The target is a glyoxalase/fosfomycin resistance/dioxygenase domain-containing protein.

Target sequence: MPAGLHPYLNFDGDAREAFEFYGRALGAVPQFATFGEFGALPADDPHADKIMHGSLEVSDLIKLYVSDVVEGMAPYVRGTNVTLSLMGDDETLLRSAFQKLSEGGSIEMPLEKQMWGDVYGTFTDRFGIVWQVNISSPEAG

Starting minibinder: SKILKRRIRFLKAMKRLLKKRLKEAGFSEEDLKKYPYKEGNNEQAVFNFMAKAAVEPDVSLESIAIAYQYASHYLEEAIEEAQ

Computed backbone of the complex, before any changes:
């Protein structure tokens, strides 16, 4: 199996909402395993429906994982040292992704053509995840 | 405490699920000795790793074995803390 890099995202209870949103924005359907259905918490625990592990497979190159952080597991701490970057030459897909993922969030740099020829922008989505989008202009075509 | 009880229950479930996967694949207790627990890990990453190894179909047996060793270690620590 070739090597791959798949971001694993951690949320404070809203992983299902986030990944359903990402699925709509990116054109894929997430899969979820809850704490309750795998017996990691009792079925009547208030966190039983939280996401123990989930996945979103957009393409062979774009795969995301997710879990909710629940008290007793690892602590939830938001950092500033990671940004997700969507890159490629599929302008229709990447413009649509920027528009949909940034809904309800904060756009730090609007998606615009840069001096070097690529179209680039950055935003923080409504769940606090920071994204960049870069649309390449292939030379000669 | 309530938080510690939740942690113990989660770790017991991880250990059970991972061992079931190892047993189904014919992975022996002797094979597990090749993958001892190692300190110095990011706890969030380990918990993500255990959950992934318990449920994802395409996780290697080596990864499942390593995840099992982490679940066992953290469970022992949590039980000791509860006393």
């Amino acid at each position: 199996m070739p090597a791959g890099l798949h971001p694993y995202l951690n949320f404070d209870g809203d992983a299902r909402e986030a990944f359903e949103f990402y699925g709509r924005a990116l054109g894929a359907v997430p899969q979820f395993a809850t704490f309750g259905e795998f017996g990691a918490l009792p079925a009547d625990d208030p966190h039983a429906d939280k996401i123990m592990h989930g996945s979103l497979e957009v393409s062979d190159l774009i795969k995301l994982y997710v879990s909710d952080v629940v008290e007793g597991m690892a602590p939830y701490v938001r950092g500033t040292n990671v940004t997700l970057s969507l890159m490629g030459d599929d302008e229709t897909l990447l413009r649509s992704a920027f528009q949909k993922l940034s809904e309800g969030g904060s756009i730090e740099m609007p998606l615009e053509k840069q001096m070097w020829g690529d179209v680039y922008g950055t935003f923080t989505d409504r769940f606090g995840i920071v994204w960049q989008v870069n649309i390449s202009s292939p030379e000669a075509g | 405490s309530k938080i510690l009880k939740r942690r113990i229950r989660f770790l017991k479930a991880m250990k059970r699920l991972l061992k079931k996967r190892l047993k189904e694949a014919g992975f022996s207790e002797e094979d597990l000795k090749k993958y001892p627990y190692k300190e110095g890990n990011n706890e969030q990453a380990v918990f993500n790793f255990m959950a992934k190894a318990a449920v994802e179909p395409d996780v290697s047996l080596e990864s499942i074995a390593i995840a099992y060793q982490y679940a066992s270690h953290y469970l022992e620590e949590a039980i000791e803390e509860a006393q």

All structures and effects described here are predicted by a model rather than measured, and real binding may differ.

## Variant 1

What happens when the binder takes R6W in helix 1, with E43Y and A51E in helix 3?

Predicted binding is greatly reduced. In the starting design, binder R6 forms a salt bridge with target D45, while binder E43 and A51 touch target A74 and M52, respectively. Tryptophan cannot keep that bridge, but the model cannot place this variant reliably, so the cause is uncertain. The starting design remains the parent, on which further edits are made.

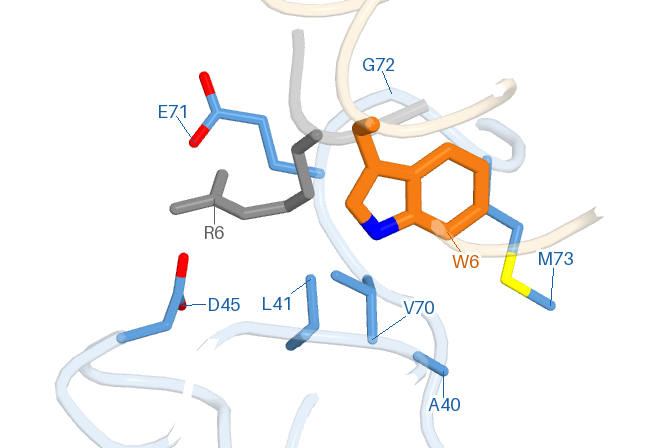
R6W, with the old side chain gray, the new one orange, and target residues including L41, D45 and E71 blue. These views use one predicted model apiece and draw its polar contacts as dashes; the discussion ignores those that don't recur across predictions.

## Variant 2

How does the binder fare with R7K, F47L and the loop edit E56V?

It is far less likely to bind, by the model. The parent's R7 hydrogen-bonds to the backbone of target G72, its F47 rests against target M73, and its E56 hydrogen-bonds to target H53. No dependable arrangement emerges to show which loss matters, and the edits are dropped.

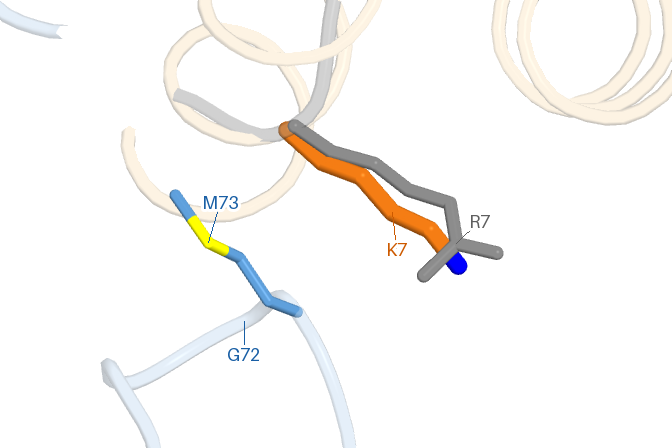
R7K beside target G72 and M73.

## Variant 3

What follows from R9H in helix 1, with E43Q and Q44L in helix 3?

Predicted binding is improved. Binder H9 keeps arginine's contacts with target L41 and P42, adding target A40 and a hydrogen bond to the G39 backbone. Binder Q43 shifts from target A74 to P75. Binder L44 trades a backbone hydrogen bond with target P75 for contact with the nonpolar target V69, which plausibly suits leucine. No single edit can be credited, and all three enter the new parent.

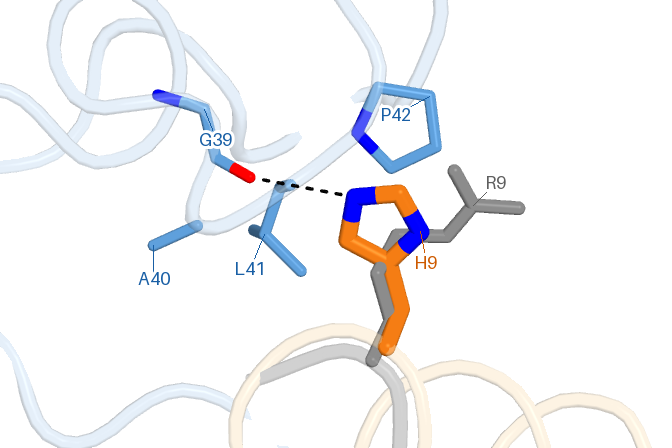
R9H beside target G39, A40, L41 and P42.

## Variant 4

Do R6L, K52L and E56D help or hurt?

Together they are predicted to be harmful, so the parent stays. Binder L6 loses arginine's salt bridges to target D45 and E71, a likely cost beside these acidic loops. Binder L52 still touches target H53 and Y65, while the shorter D56 keeps its hydrogen bond to target H53 but loses its packing there.

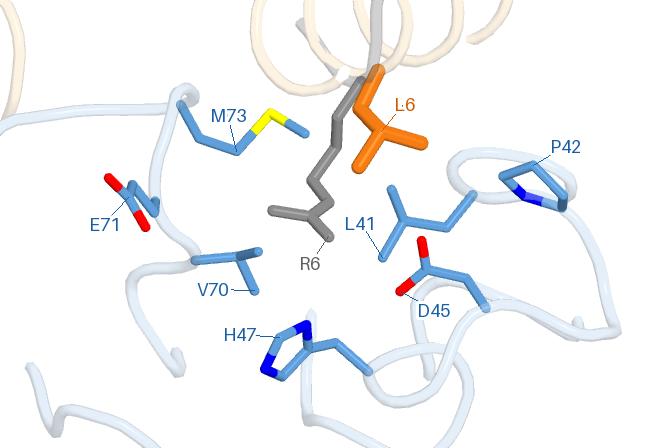
R6L near target L41, P42, D45 and E71.

## Variant 5

What is the effect of H9L, Q43R and A51T?

The variant is predicted to bind more weakly and is set aside. Of histidine's partners, binder L9 retains only target P42, and binder R6 loses its bonds to target E71. These losses may outweigh the new hydrogen bonds from binder T51 to target Y8 and the M52 backbone. Binder R43 still meets target P75.

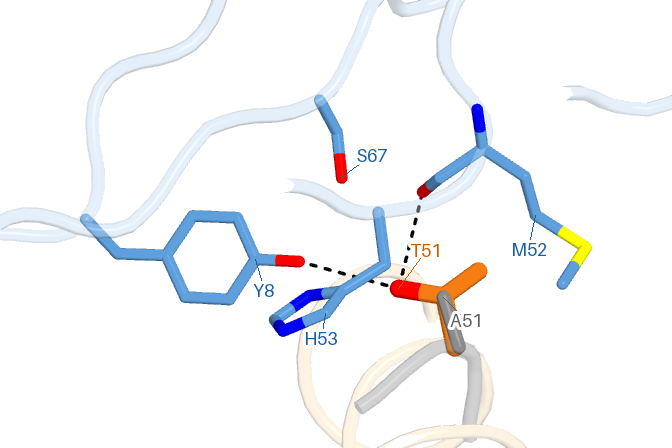
A51T among target Y8, M52, H53 and S67.

## Variant 6

How does the model respond to R7Y in helix 1, with A51N and A54V in helix 3?

It predicts tighter binding, making this the parent. Binder Y7 lies against target M73, where arginine touched G72. Binder N51 adds a hydrogen bond to the backbone of target M52, and binder V54 meets target F38 and M52, where alanine only grazed F38. Modestly larger side chains may fill spare room here, though the edits are not tested separately.

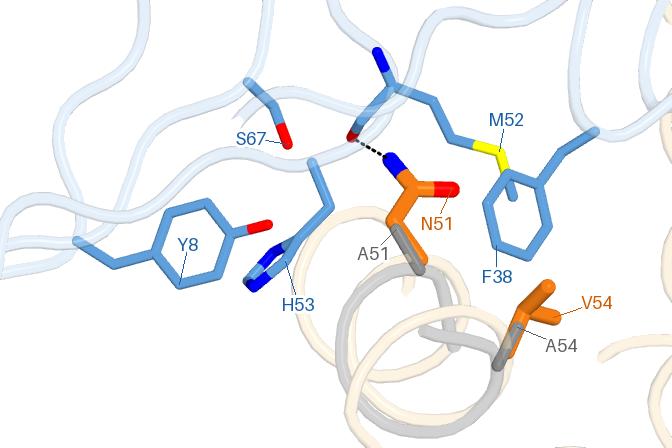
A51N and A54V near target Y8, F38, M52 and H53.

## Variant 7

What comes of R6K and R16K in helix 1, together with N51E?

Predicted binding is sharply reduced, and the parent stands. Binder K6 preserves the salt bridge to target D45 but loses target H47, and binder R16 had little contact to lose. Binder E51 exchanges the hydrogen bond to target M52's backbone for one to target S67. Placing a charge against that methionine may be costly.

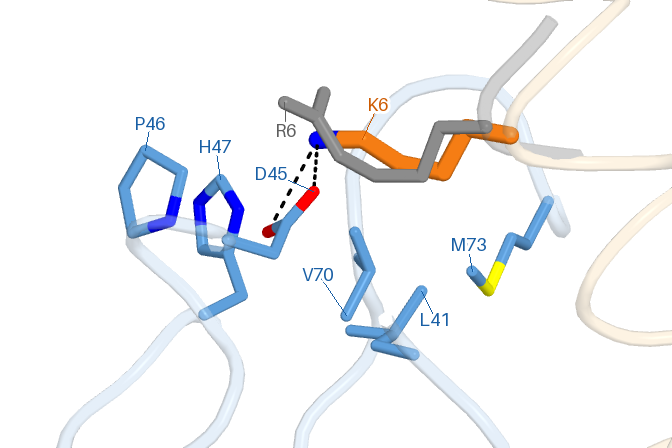
R6K near target L41, D45, H47 and M73.

## Variant 8

Where do R6Y, N51R and K52M leave the binder?

It is much less likely to bind, by the model, and none of the edits is kept. They remove the charge facing target D45, put a long cation where asparagine met target M52, and replace the lysine lying on target H53 and Y65. Crowding at binder position 51 is possible, but the predicted complex is too uncertain to tell.

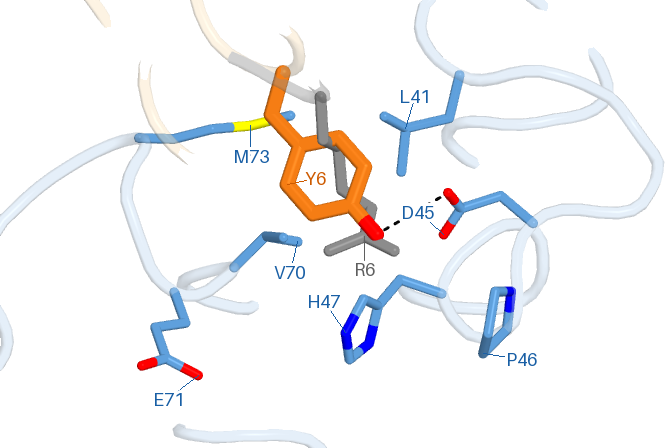
R6Y near target L41, D45, H47 and E71.

## Variant 9

What do F10M, N48L and E56K do?

They are predicted to be very harmful, leaving the parent in place. Binder M10 still reaches target F35 and M73, but without an aromatic ring. Binder L48 cannot make asparagine's hydrogen bond to target N10, and binder K56 loses glutamate's bond to target H53. Binder K52 also loses target H53 and Y65, suggesting that this end of helix 3 sits less snugly.

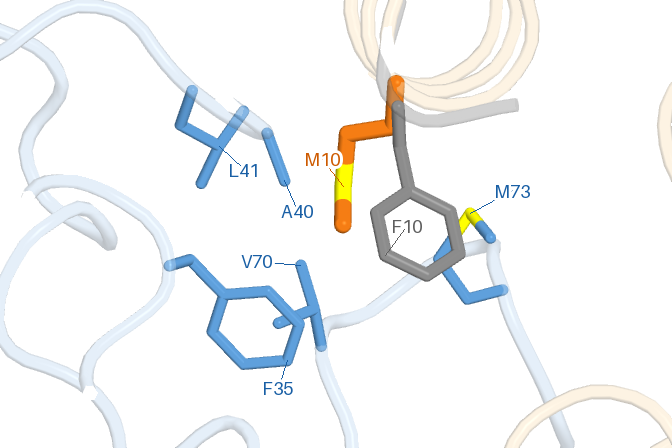
F10M among target F35, A40, L41, V70 and M73.

## Variant 10

How do the aromatic edits R6Y, Q43F and K52Y fare?

The variant is predicted to bind far more weakly and is discarded. Binder Y6 touches a broad patch, but its salt bridge to target D45 becomes a neutral hydrogen bond. Binder F43 loses the bond to target M73's backbone and the contact with P75, while binder Y52 keeps lysine's partners. Added bulk apparently cannot replace the lost polar interactions.

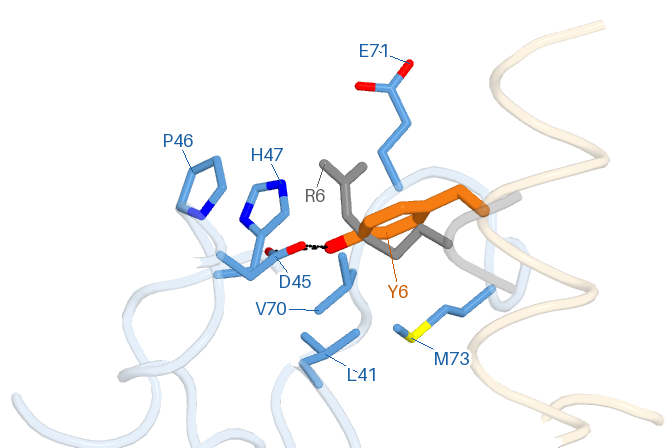
R6Y beside target L41, D45, H47, V70 and M73.

## Variant 11

What happens with the loop edit N41G, plus F49L and K52M in helix 3?

Predicted binding is improved, and this variant becomes the parent. Binder M52 lies against target H53 and Y65 as lysine did, and an uncharged chain may suit those rings better. Binder N48 regains a hydrogen bond to target S67, and binder E56 now touches target Y65. Binder positions 41 and 49 make no lasting target contact before or after, so contacts cannot explain any part they play.

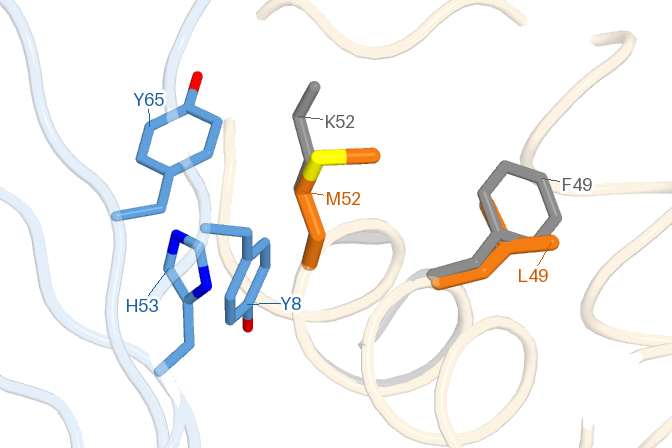
K52M and F49L, shown with target Y8, H53 and Y65.

## Variant 12

How do R6H, M14R and N51Q compare with the parent?

They make binding far less likely, by the model, and are dropped. Binder H6 offers target D45 a hydrogen bond instead of a salt bridge. Binder R14 brings a charge against target M52, and the longer binder Q51 loses the bond to that residue's backbone. Any of these could contribute.

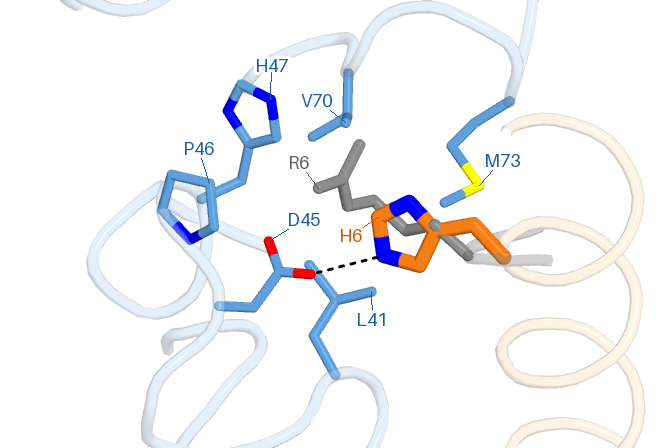
R6H near target L41, D45 and H47.

## Variant 13

What results from I3M in helix 1, L44M in helix 3 and E56Q in the loop?

Predicted binding is reduced, so the parent is retained. Binder M3 adds contact with target G72, binder M44 adds target V69 and A74, and binder Q56 still hydrogen-bonds to target H53, though it no longer packs there. Target S67 switches partners from binder N48 to N51. These contacts do not clearly explain the decline.

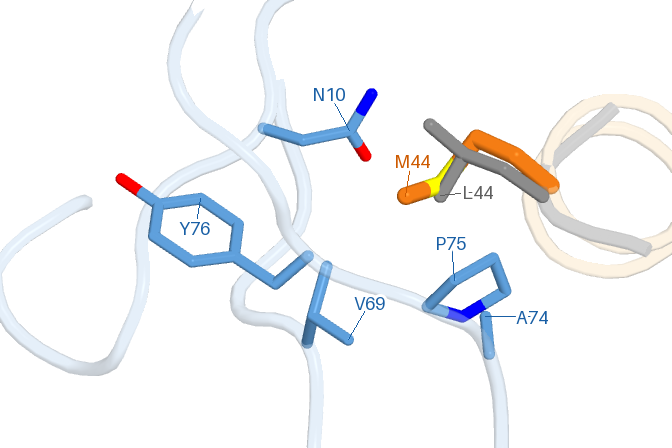
L44M among target N10, V69, A74 and P75.

## Variant 14

How does the binder respond to F10A, F47Q and E56Q?

It is predicted to bind much more weakly, and the parent stays. Both binder phenylalanines touched target F35 and M73, among other residues. Now binder A10 reaches only target M73, and binder Q47 only target A74. Since binder Q56 keeps glutamate's contacts, the loss of this nonpolar cluster is the likelier cause.

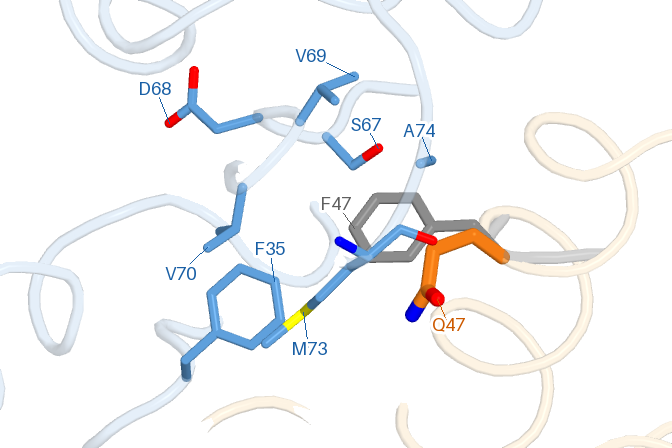
F47Q near target F35, V69, M73 and A74.

## Variant 15

What do Q43L, N48E and V54Y, all in helix 3, bring?

They are predicted to be strongly harmful and are not carried forward. Binder L43 loses the hydrogen bond to target M73's backbone, and binder E48 keeps its bond to target N10 but loses S67. Binder Y54 gains a backbone bond with target F38, yet binder V55 loses touch with that residue, perhaps displaced by the larger ring.

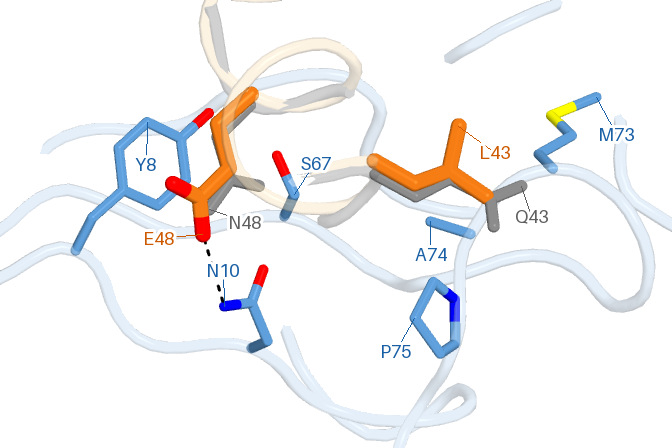
Q43L and N48E with target Y8, N10, S67, M73 and P75.

## Variant 16

What is the outcome of R6A and L17F in helix 1, with E56D?

Binding is less likely, by the model, and the parent is unchanged. Binder A6 loses the salt bridge to target D45, and binder D56 scarcely reaches target H53 and Y65. Binder F17 meets target F38 more fully than leucine did, but seemingly not enough to offset the shortened side chains.

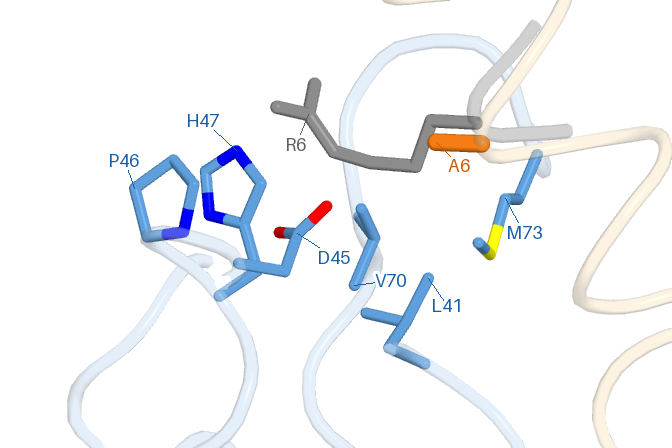
R6A near target L41, D45 and M73.

## Variant 17

What happens with R6I, N51M and E56K?

Predicted binding is greatly reduced, and the edits are set aside. Binder I6 gives up the salt bridge to target D45. Binder M51 gains contact with target F35 but loses the backbone bond to target M52, and binder K56 touches target H53 without hydrogen-bonding to it. Packing alone seems a poor substitute for these polar links.

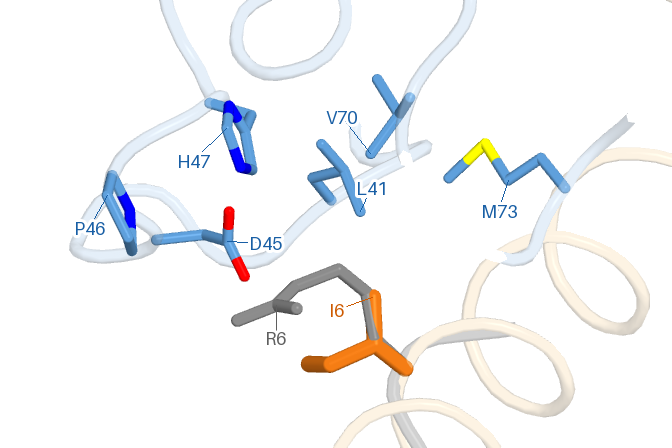
R6I near target L41, D45, H47 and M73.

## What the predictions favor

The best design is variant 11, which is far more likely to bind than the start, by the model, and has a confidently predicted interface. It carries R7Y, R9H, N41G, E43Q, Q44L, F49L, A51N, K52M and A54V.

Final sequence: SKILKRYIHFLKAMKRLLKKRLKEAGFSEEDLKKYPYKEGGNQLAVFNLMNMAVVEPDVSLESIAIAYQYASHYLEEAIEEAQ

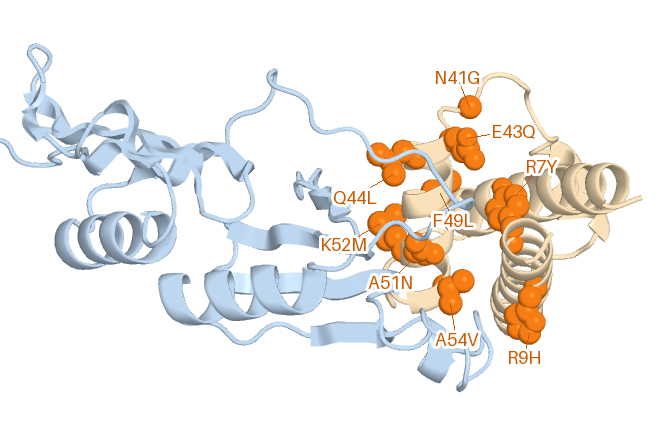
The final complex, with the target pale blue, the binder pale orange and side chains that differ from the start as orange spheres.

Because the edits come in groups, preferences at single positions are inferences. The predictions favor a nonpolar center, with binder F10 and F47 against target F35 and M73, and binder Y7 also on that methionine. Compact valines at binder positions 54 and 55 cover target F38, binder M14 meets target M52, and binder M52 lies along target H53 and Y65.

Around this center they favor well-matched polar side chains: binder R6 for target D45, binder H9 beside target L41 and P42, binder Q43 for target M73's backbone, binder N48 for target N10 and S67, binder N51 for target M52's backbone, and binder E56 for target H53.

On the binder, the predictions argue against replacing R6 or E56, removing the rings at 10 and 47, putting long or charged side chains at 51, and trading the hydrogen-bonding amides at 43 and 48 for nonpolar or charged groups.